# Fitting a helical minibinder to a DUF4325 domain

A surface that mixes oily patches with charged groups poses an awkward chemical problem: a binder has to cover the first without stranding the second away from water. This site on a DUF4325 domain-containing protein from Pseudomonadota was such a surface, with alanines and phenylalanines lying among arginines and polar side chains. All structures and binding effects here were predicted by computer, not measured.

Target sequence: MKTTKVIISTIVDGGICVAASDGQKVYRVIYDIITKGNRAEISFFGVTRMTTAFLNTAVGQLYGELEEGVIRKHLAPPVDYQDWHLARLKMVVERAKVFFADPPAIEKLFEDGRGDADE

Starting binder, 71 residues: SELIEMLEKMKAQVFELMNKEEEKYLEMADKAKEAGDIALAKKIQPEGYKILFKMLDVFFALKAALKKAKQ

In silico complex, binder last:
């Protein structure tokens, strides 16, 4: 099993990780590594700003497409991170695991048929 | 199809709203830290994430609906 480094800042072409399209690019790279039977090692080198929405697209999305055991085996611990990178990653991963284990019905999220969620 | 286009637009809007809300709470925490109120700075983040988790659930649901609509 080969370990391949996934340098987010290189894929995003910068340190500001806030766009959905950039999140999807990172997701695609990780997904392809894992589905080829290799291990992905995420590097936060050069990431100076990162949103929960971005990180959910890039990493959280995996838990909807792959079995958790496969991800555990093929997603290596991250490297080149500050405490806030790791904390945010852990939060996103924990939430994604909970959501995809028992996803709520879309009808419930749009209660009374209007989709209000305190907006 | 019109449904797919609508769901894509809603997903994009939720994504941008999540970014905007997170940025707001991060800025509030930064201002508290600059004022020397470290206890307040640490308190803002958990409250902000309650809202973000609701938006994240909606985002995931829209993504799932899109996947079904494209089948």
């Amino acid at each position: 099993m080969k370990t391949t480094k996934v340098i987010i800042s290189t894929i995003v072409d910068g340190g500001i990780c806030v766009a959905a399209s950039d999140g999807q690019k990172v997701y695609r790279v990780i997904y392809d590594i894992i589905t080829k039977g290799n291990r992905a090692e995420i590097s936060f080198f050069g990431v100076t700003r990162m949103t929960t929405a971005f990180l959910n697209t890039a990493v959280g999305q995996l838990y909807g497409e792959l079995e958790e055991g496969v991800i555990r085996k093929h997603l290596a611990p991250p490297v080149d991170y500050q405490d806030w990178h790791l904390a945010r990653l852990k939060m996103v991963v924990e939430r994604a695991k909970v959501f995809f284990a028992d996803p709520p019905a879309i009808e419930k999220l749009f209660e009374d048929g209007r989709g209000d969620a305190d907006e | 199809s019109e449904l797919i286009e609508m769901l894509e637009k809603m997903k994009a809007q939720v994504f941008e709203l999540m970014n905007k809300e997170e940025e707001k709470y991060l800025e509030m925490a930064d201002k508290a830290k600059e004022a020397g109120d470290i206890a307040l700075a640490k308190k803002i983040q958990p409250e902000g994430y309650k809202i973000l988790f609701k938006m994240l659930d909606v985002f995931f649901a829209l993504k799932a609906a899109l996947k079904k609509a494209k089948q």

The binder met the target with two helices. Helix 1 lay against the target's Val18 to Ala20 and Thr51 to Phe54, while helix 2 ran past the target's Met91, Arg95 and Phe99. Each design made one mutation in the incumbent, the best sequence up to that point, and was compared with it.

Design 1. Variant Y49K was predicted to be a compromised binder. Tyr49, on helix 2, had hydrogen-bonded to target Arg88 and rested against target Met91. With lysine, no reliable binding pose emerged. Losing the ring and bringing a positive charge near an arginine may both have hurt, and Tyr49 stayed.

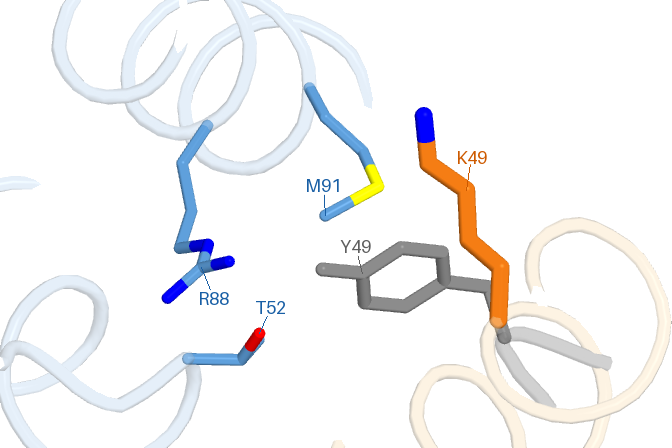
Y49K laid onto the earlier design's pose, with the old side chain gray, the new one orange, and target Thr52, Arg88 and Met91 blue. Dashes in these pictures mark polar contacts in a single prediction; the text follows the consensus of the predictions, so the two can differ.

Design 2. L52I on the binder left predicted binding flat against the incumbent. Leu52, on helix 2, had only grazed target Thr52, and isoleucine settled more firmly against it. That small adjustment between similar hydrophobic side chains apparently mattered little, so leucine remained.

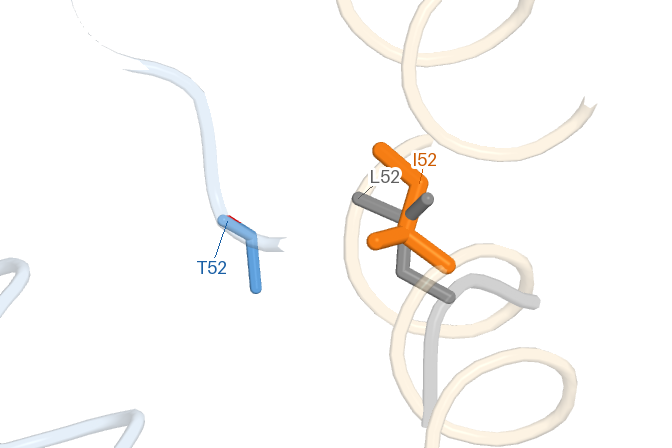
L52I beside target Thr52.

Design 3. Modelled binding after F15E deteriorated. Phe15, on helix 1, had covered a hydrophobic patch formed by target Val18, Ala19, Ala20, Ala53 and Phe54. The glutamate variant could not be placed with confidence and was dropped. A carboxylate there would probably have given up water for little in return.

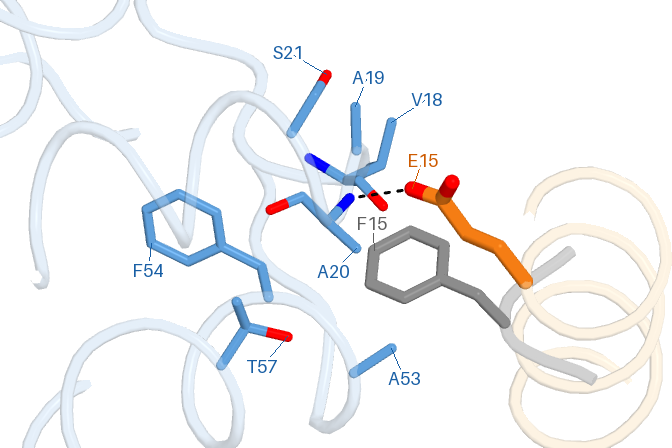
F15E among target Val18, Ala19, Ala20, Ala53 and Phe54.

Design 4. The K63W variant was expected to bind the target better. Lys63, on helix 2, had touched and hydrogen-bonded to target Gln61. Tryptophan preserved both interactions and spread onto target Gly64, Glu65 and Phe100, while binder Lys67 gained a hydrogen bond to the backbone of that glycine. The broad ring plausibly covered surface that a slender lysine could not. This became the incumbent.

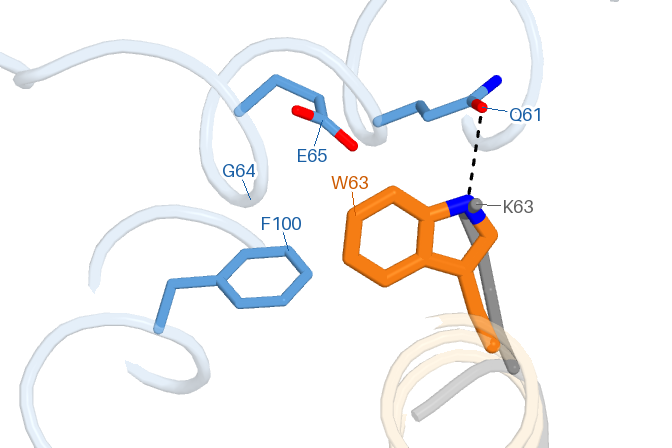
K63W with target Gln61, Gly64, Glu65 and Phe100.

Design 5. When it came to D57E, computed binding got worse. Asp57, on helix 2, had formed a salt bridge with target Arg95 and leaned on target Phe99. Glutamate lost the bridge and scarcely brushed the ring, and binder Ala61 parted from target Ile106. The charge was unchanged, so the extra methylene probably misplaced it. Aspartate stayed.

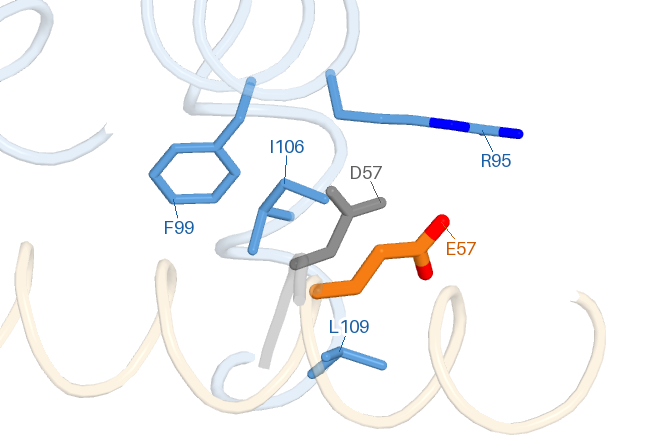
D57E near target Arg95, Phe99 and Ile106.

Design 6. With F59D, binding rose, according to the model. Phe59, on helix 2, had lain against target Asn56, whereas aspartate hydrogen-bonded to it. Binder Leu56 also gained contact with target Thr52. The asparagine's amide seemed better served by a polar partner than by an oily ring, and F59D was carried forward.

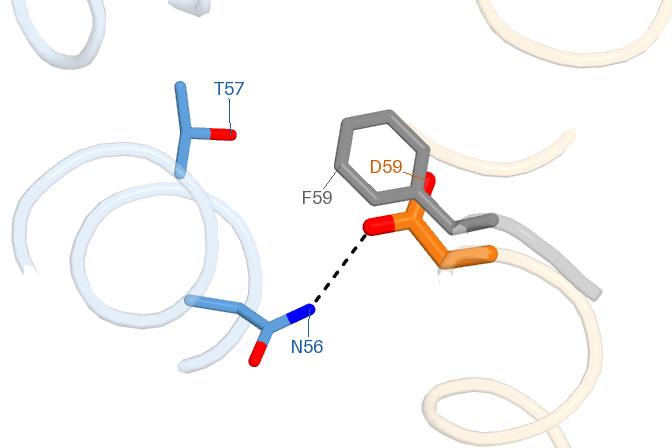
F59D beside target Asn56 and Thr57.

Design 7. Variant L62S behaved as a severely compromised binder in the prediction. Leu62, on helix 2, had made no consistent contact with the target, yet the serine variant yielded no trustworthy pose. Interface contacts did not explain this. Leucine may have supported the binder's own fold, which a small polar residue with less liking for helices could unsettle. Leu62 was retained.

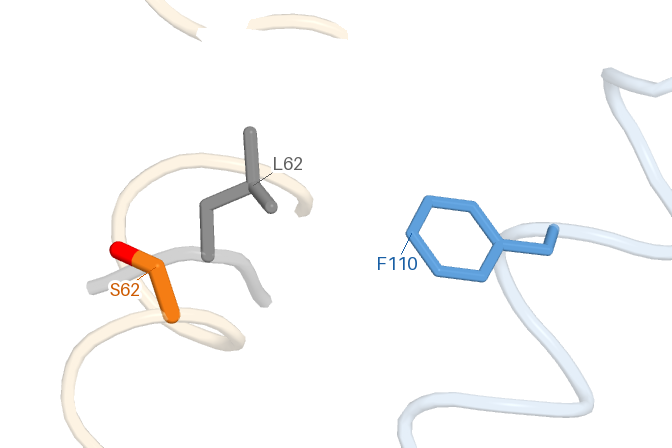
L62S with target Phe110.

Design 8. F15V on the binder brought predicted binding down relative to the incumbent. Of the patch that Phe15 had covered, valine only skimmed target Ala53, and nearby binder Asn19 lost its hydrogen bonds to target Val18 and Thr51. Hydrophobic character apparently did not suffice without the reach of a ring. The mutation was discarded.

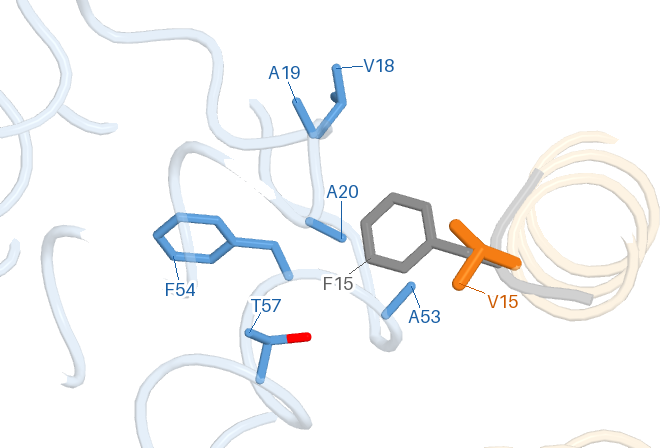
F15V facing target Val18, Ala19, Ala20, Ala53 and Phe54.

Design 9. Computed binding after K68E remained comparable. Lys68, near the end of helix 2, had made glancing contact with target Glu107, and glutamate found no steady partner. Elsewhere, binder Leu56 and Ala61 gained contacts while Trp63 lost its hydrogen bond to target Gln61. This peripheral position seemed to tolerate either charge, and the incumbent stood.

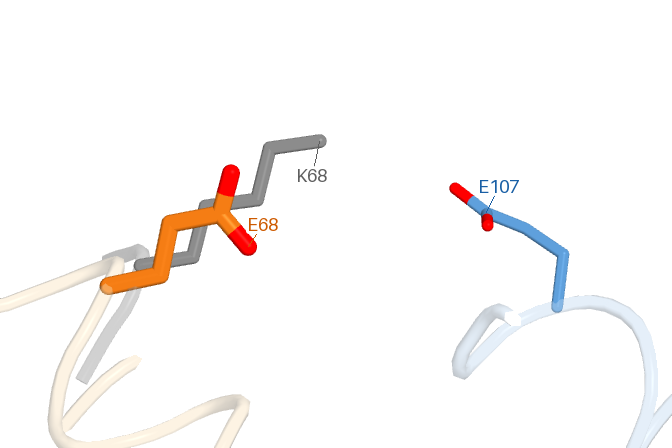
K68E near target Glu107.

Design 10. The N19Q variant was predicted to bind worse. Asn19, on helix 1, had hydrogen-bonded to the target's Val18 backbone and Thr51. Glutamine kept these bonds and touched more surface, but binder Glu22 lost its salt bridge to target Arg88, and binder Leu56 left target Thr52. Accommodating the longer amide may have shifted the interface, so Asn19 stayed.

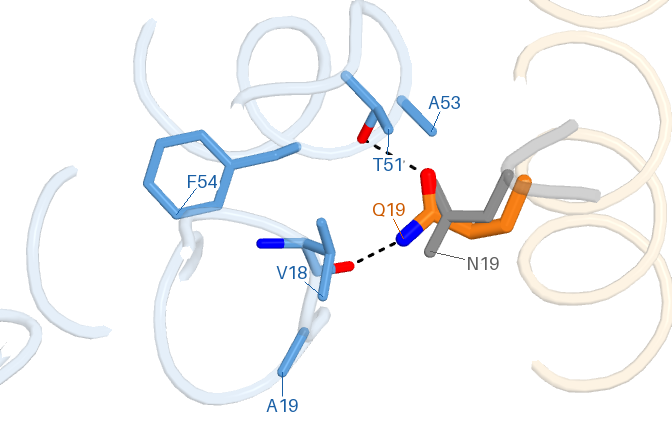
N19Q with target Val18, Thr51 and Ala53.

Design 11. As for F53E, modelled binding got better. Phe53, on helix 2, had rested against target Met91 and Arg95, and glutamate did the same, so the contacts offered no clear explanation. A negative charge near the arginine may have helped, although no salt bridge appeared. The variant became the incumbent.

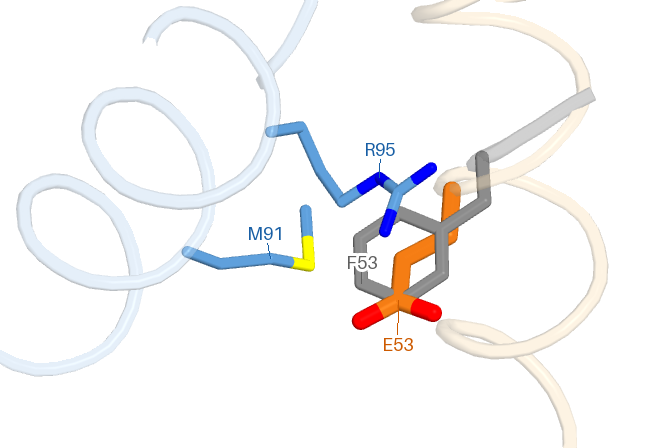
F53E alongside target Met91 and Arg95.

Design 12. P46K was tried, and predicted binding rose. Neither residue at this helix 2 position held a steady contact with the target, and binder Tyr49 even lost its hydrogen bond to target Arg88. The benefit may have been internal, since proline lacks the backbone NH that helices use for hydrogen bonding. Lys46 was kept.

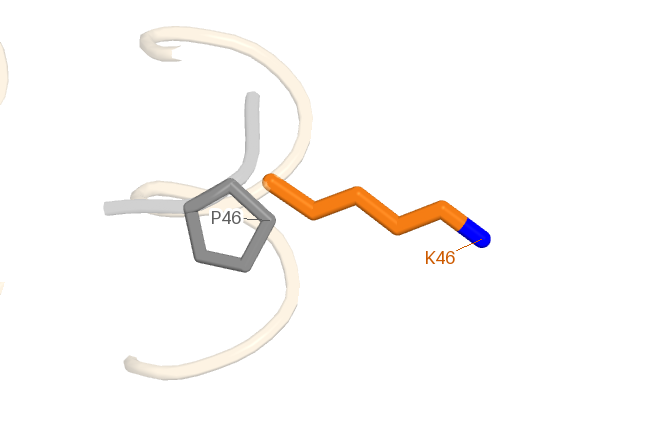
P46K, with no target residue close enough to be drawn.

Design 13. Variant L26D behaved as an improved binder in the model. Leu26, on helix 1, had hardly reached target Arg88, but aspartate formed a salt bridge with it. Binder Glu22, Leu56 and Phe60 also gained packing against target Arg88, Val92 and Arg95, respectively. Charge pairing probably made better use of this position, and the mutation joined the incumbent.

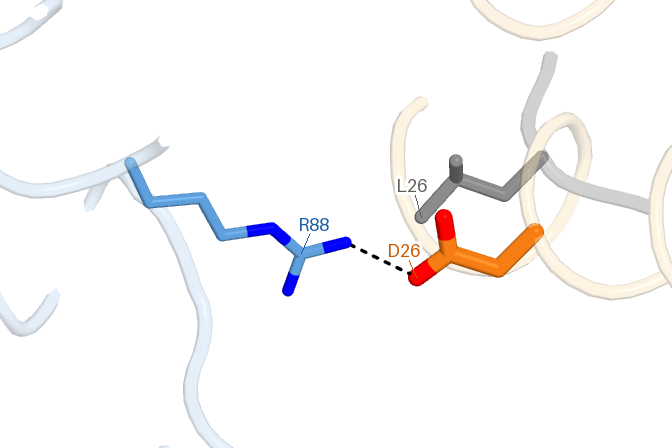
L26D beside target Arg88.

Design 14. W63Y on the binder left computed binding level with the incumbent. Tyrosine covered the same target residues as tryptophan, with its hydrogen bond going to target Glu65 instead of Gln61. This suggested that a broad aromatic face mattered more than the particular polar partner. Trp63 remained.

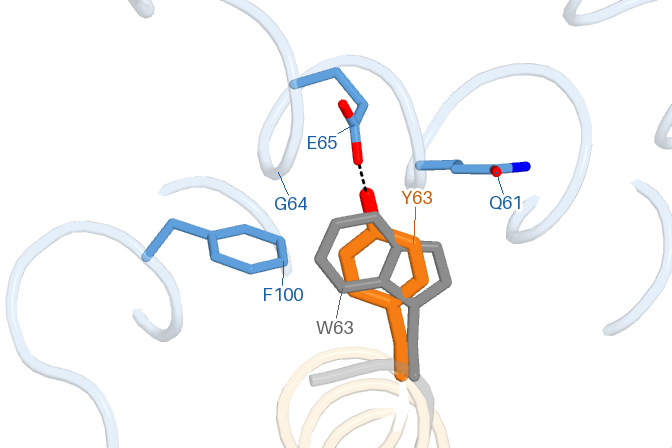
W63Y with target Gln61, Gly64, Glu65 and Phe100.

Design 15. Predicted binding after E23L remained comparable. Glu23, on helix 1, had formed a salt bridge with target Arg49. Leucine lay against that arginine instead, and binder Tyr49 picked up contact with target Ala87. The added packing may have offset the lost charge pair, and the incumbent was unchanged.

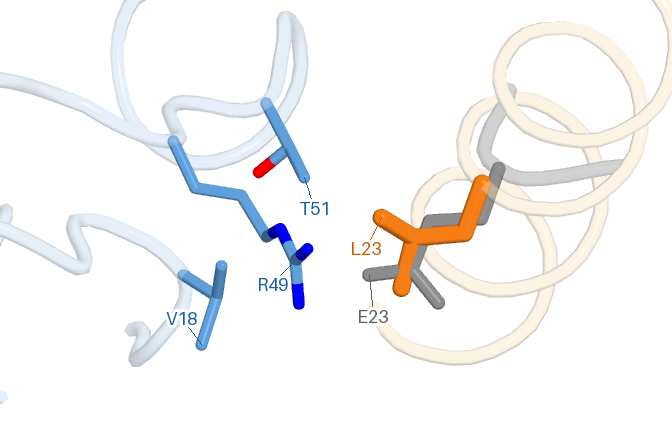
E23L near target Val18, Arg49 and Thr51.

Design 16. The F60R variant was expected to bind the target worse. Phe60, on helix 2, had nestled among target Asn56, Gly60, Arg95, Ala96, Phe99 and Phe100. Arginine kept much of that packing and hydrogen-bonded to the target's Asn56 and Val92 backbone, but binder Ala64 lost touch with target Phe99. Those bonds probably could not repay the cost of placing a charge in a largely nonpolar pocket beside another arginine. Phe60 stayed.

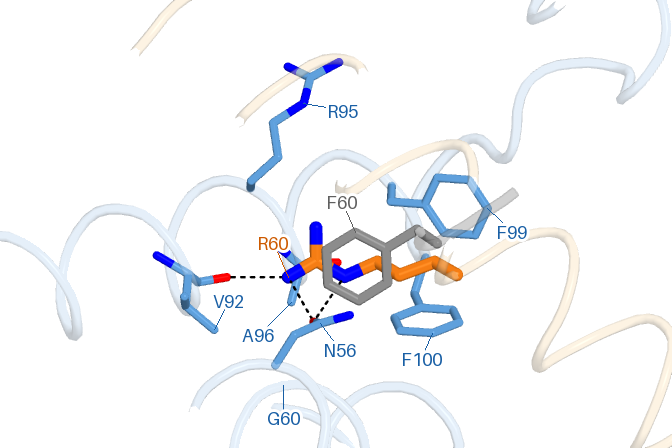
F60R among target Asn56, Val92, Arg95, Phe99 and Phe100.

Design 17. When it came to F15Y, modelled binding stayed where it was. Tyrosine preserved the ring's coverage and added hydrogen bonds to the backbone of target Val18, Ala19, Ala20 and Phe54. These may only have compensated for removing the hydroxyl from water. Phe15 was retained.

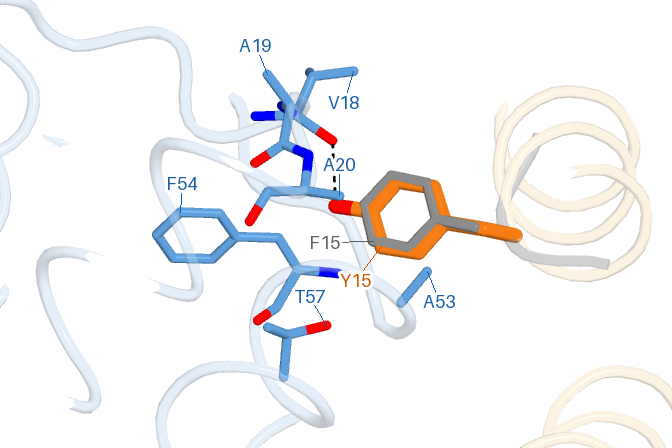
F15Y among target Val18, Ala19, Ala20, Ala53 and Phe54.

Design 18. With E22Y, binding dropped sharply, according to the model. Glu22, on helix 1, had hydrogen-bonded to both the backbone and side chain of target Thr52 while forming a salt bridge with target Arg88. Tyrosine managed a hydrogen bond to the arginine but lost the charge pair and the threonine contacts, and binder Trp63 and Ala64 lost interactions too. A bulky neutral ring apparently could not replace the carboxylate, and the mutation was dropped.

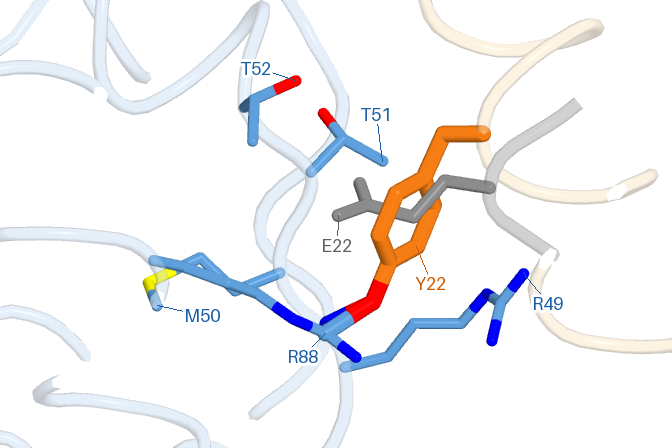
E22Y with target Thr51, Thr52 and Arg88.

The best overall was design 13, carrying L26D+P46K+F53E+F59D+K63W. It was predicted to bind far better than the starting sequence, with a confidently modelled interface.

Final binder: SELIEMLEKMKAQVFELMNKEEEKYDEMADKAKEAGDIALAKKIQKEGYKILEKMLDVDFALWAALKKAKQ

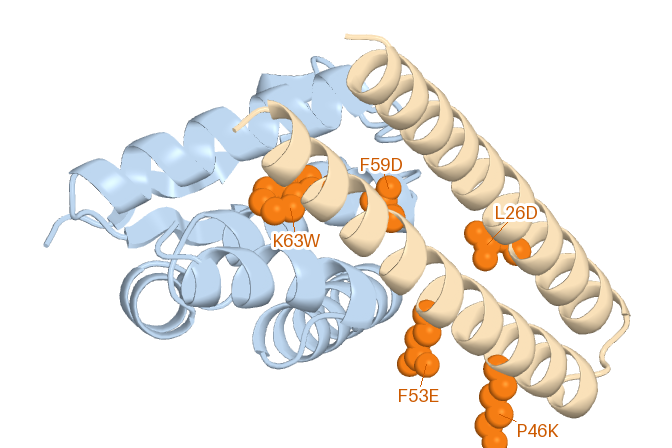
The whole final complex, with the target pale blue, the binder pale orange and side chains that differ from the start as orange spheres.

The predictions favored aromatic anchors on both binder helices: phenylalanine or tyrosine at 15 for the patch around target Ala53, phenylalanine at 60 for the pocket by target Phe99 and Phe100, and tryptophan or tyrosine at 63. Binder Tyr49 and Leu56 supplied further packing around target Met91.

Around these anchors, the model preferred acidic and polar side chains of suitable length. Binder Glu22 and Asp26 paired with target Arg88, Asp57 and Glu53 lay by target Arg95, and Asp59 bonded to target Asn56. Binder Asn19 and Asp57 each fared better than their longer relatives, while positions 23, 52 and 68 tolerated the mutations tried. Away from direct contact, lysine was favored over proline at 46 and leucine over serine at 62, possibly for the sake of the fold.

On these predictions, the things to avoid were charged residues in the hydrophobic anchor sites, a small side chain at 15, positive charges facing the target's arginines and, especially, giving up the carboxylate at 22 or the hydrophobic bulk at 62.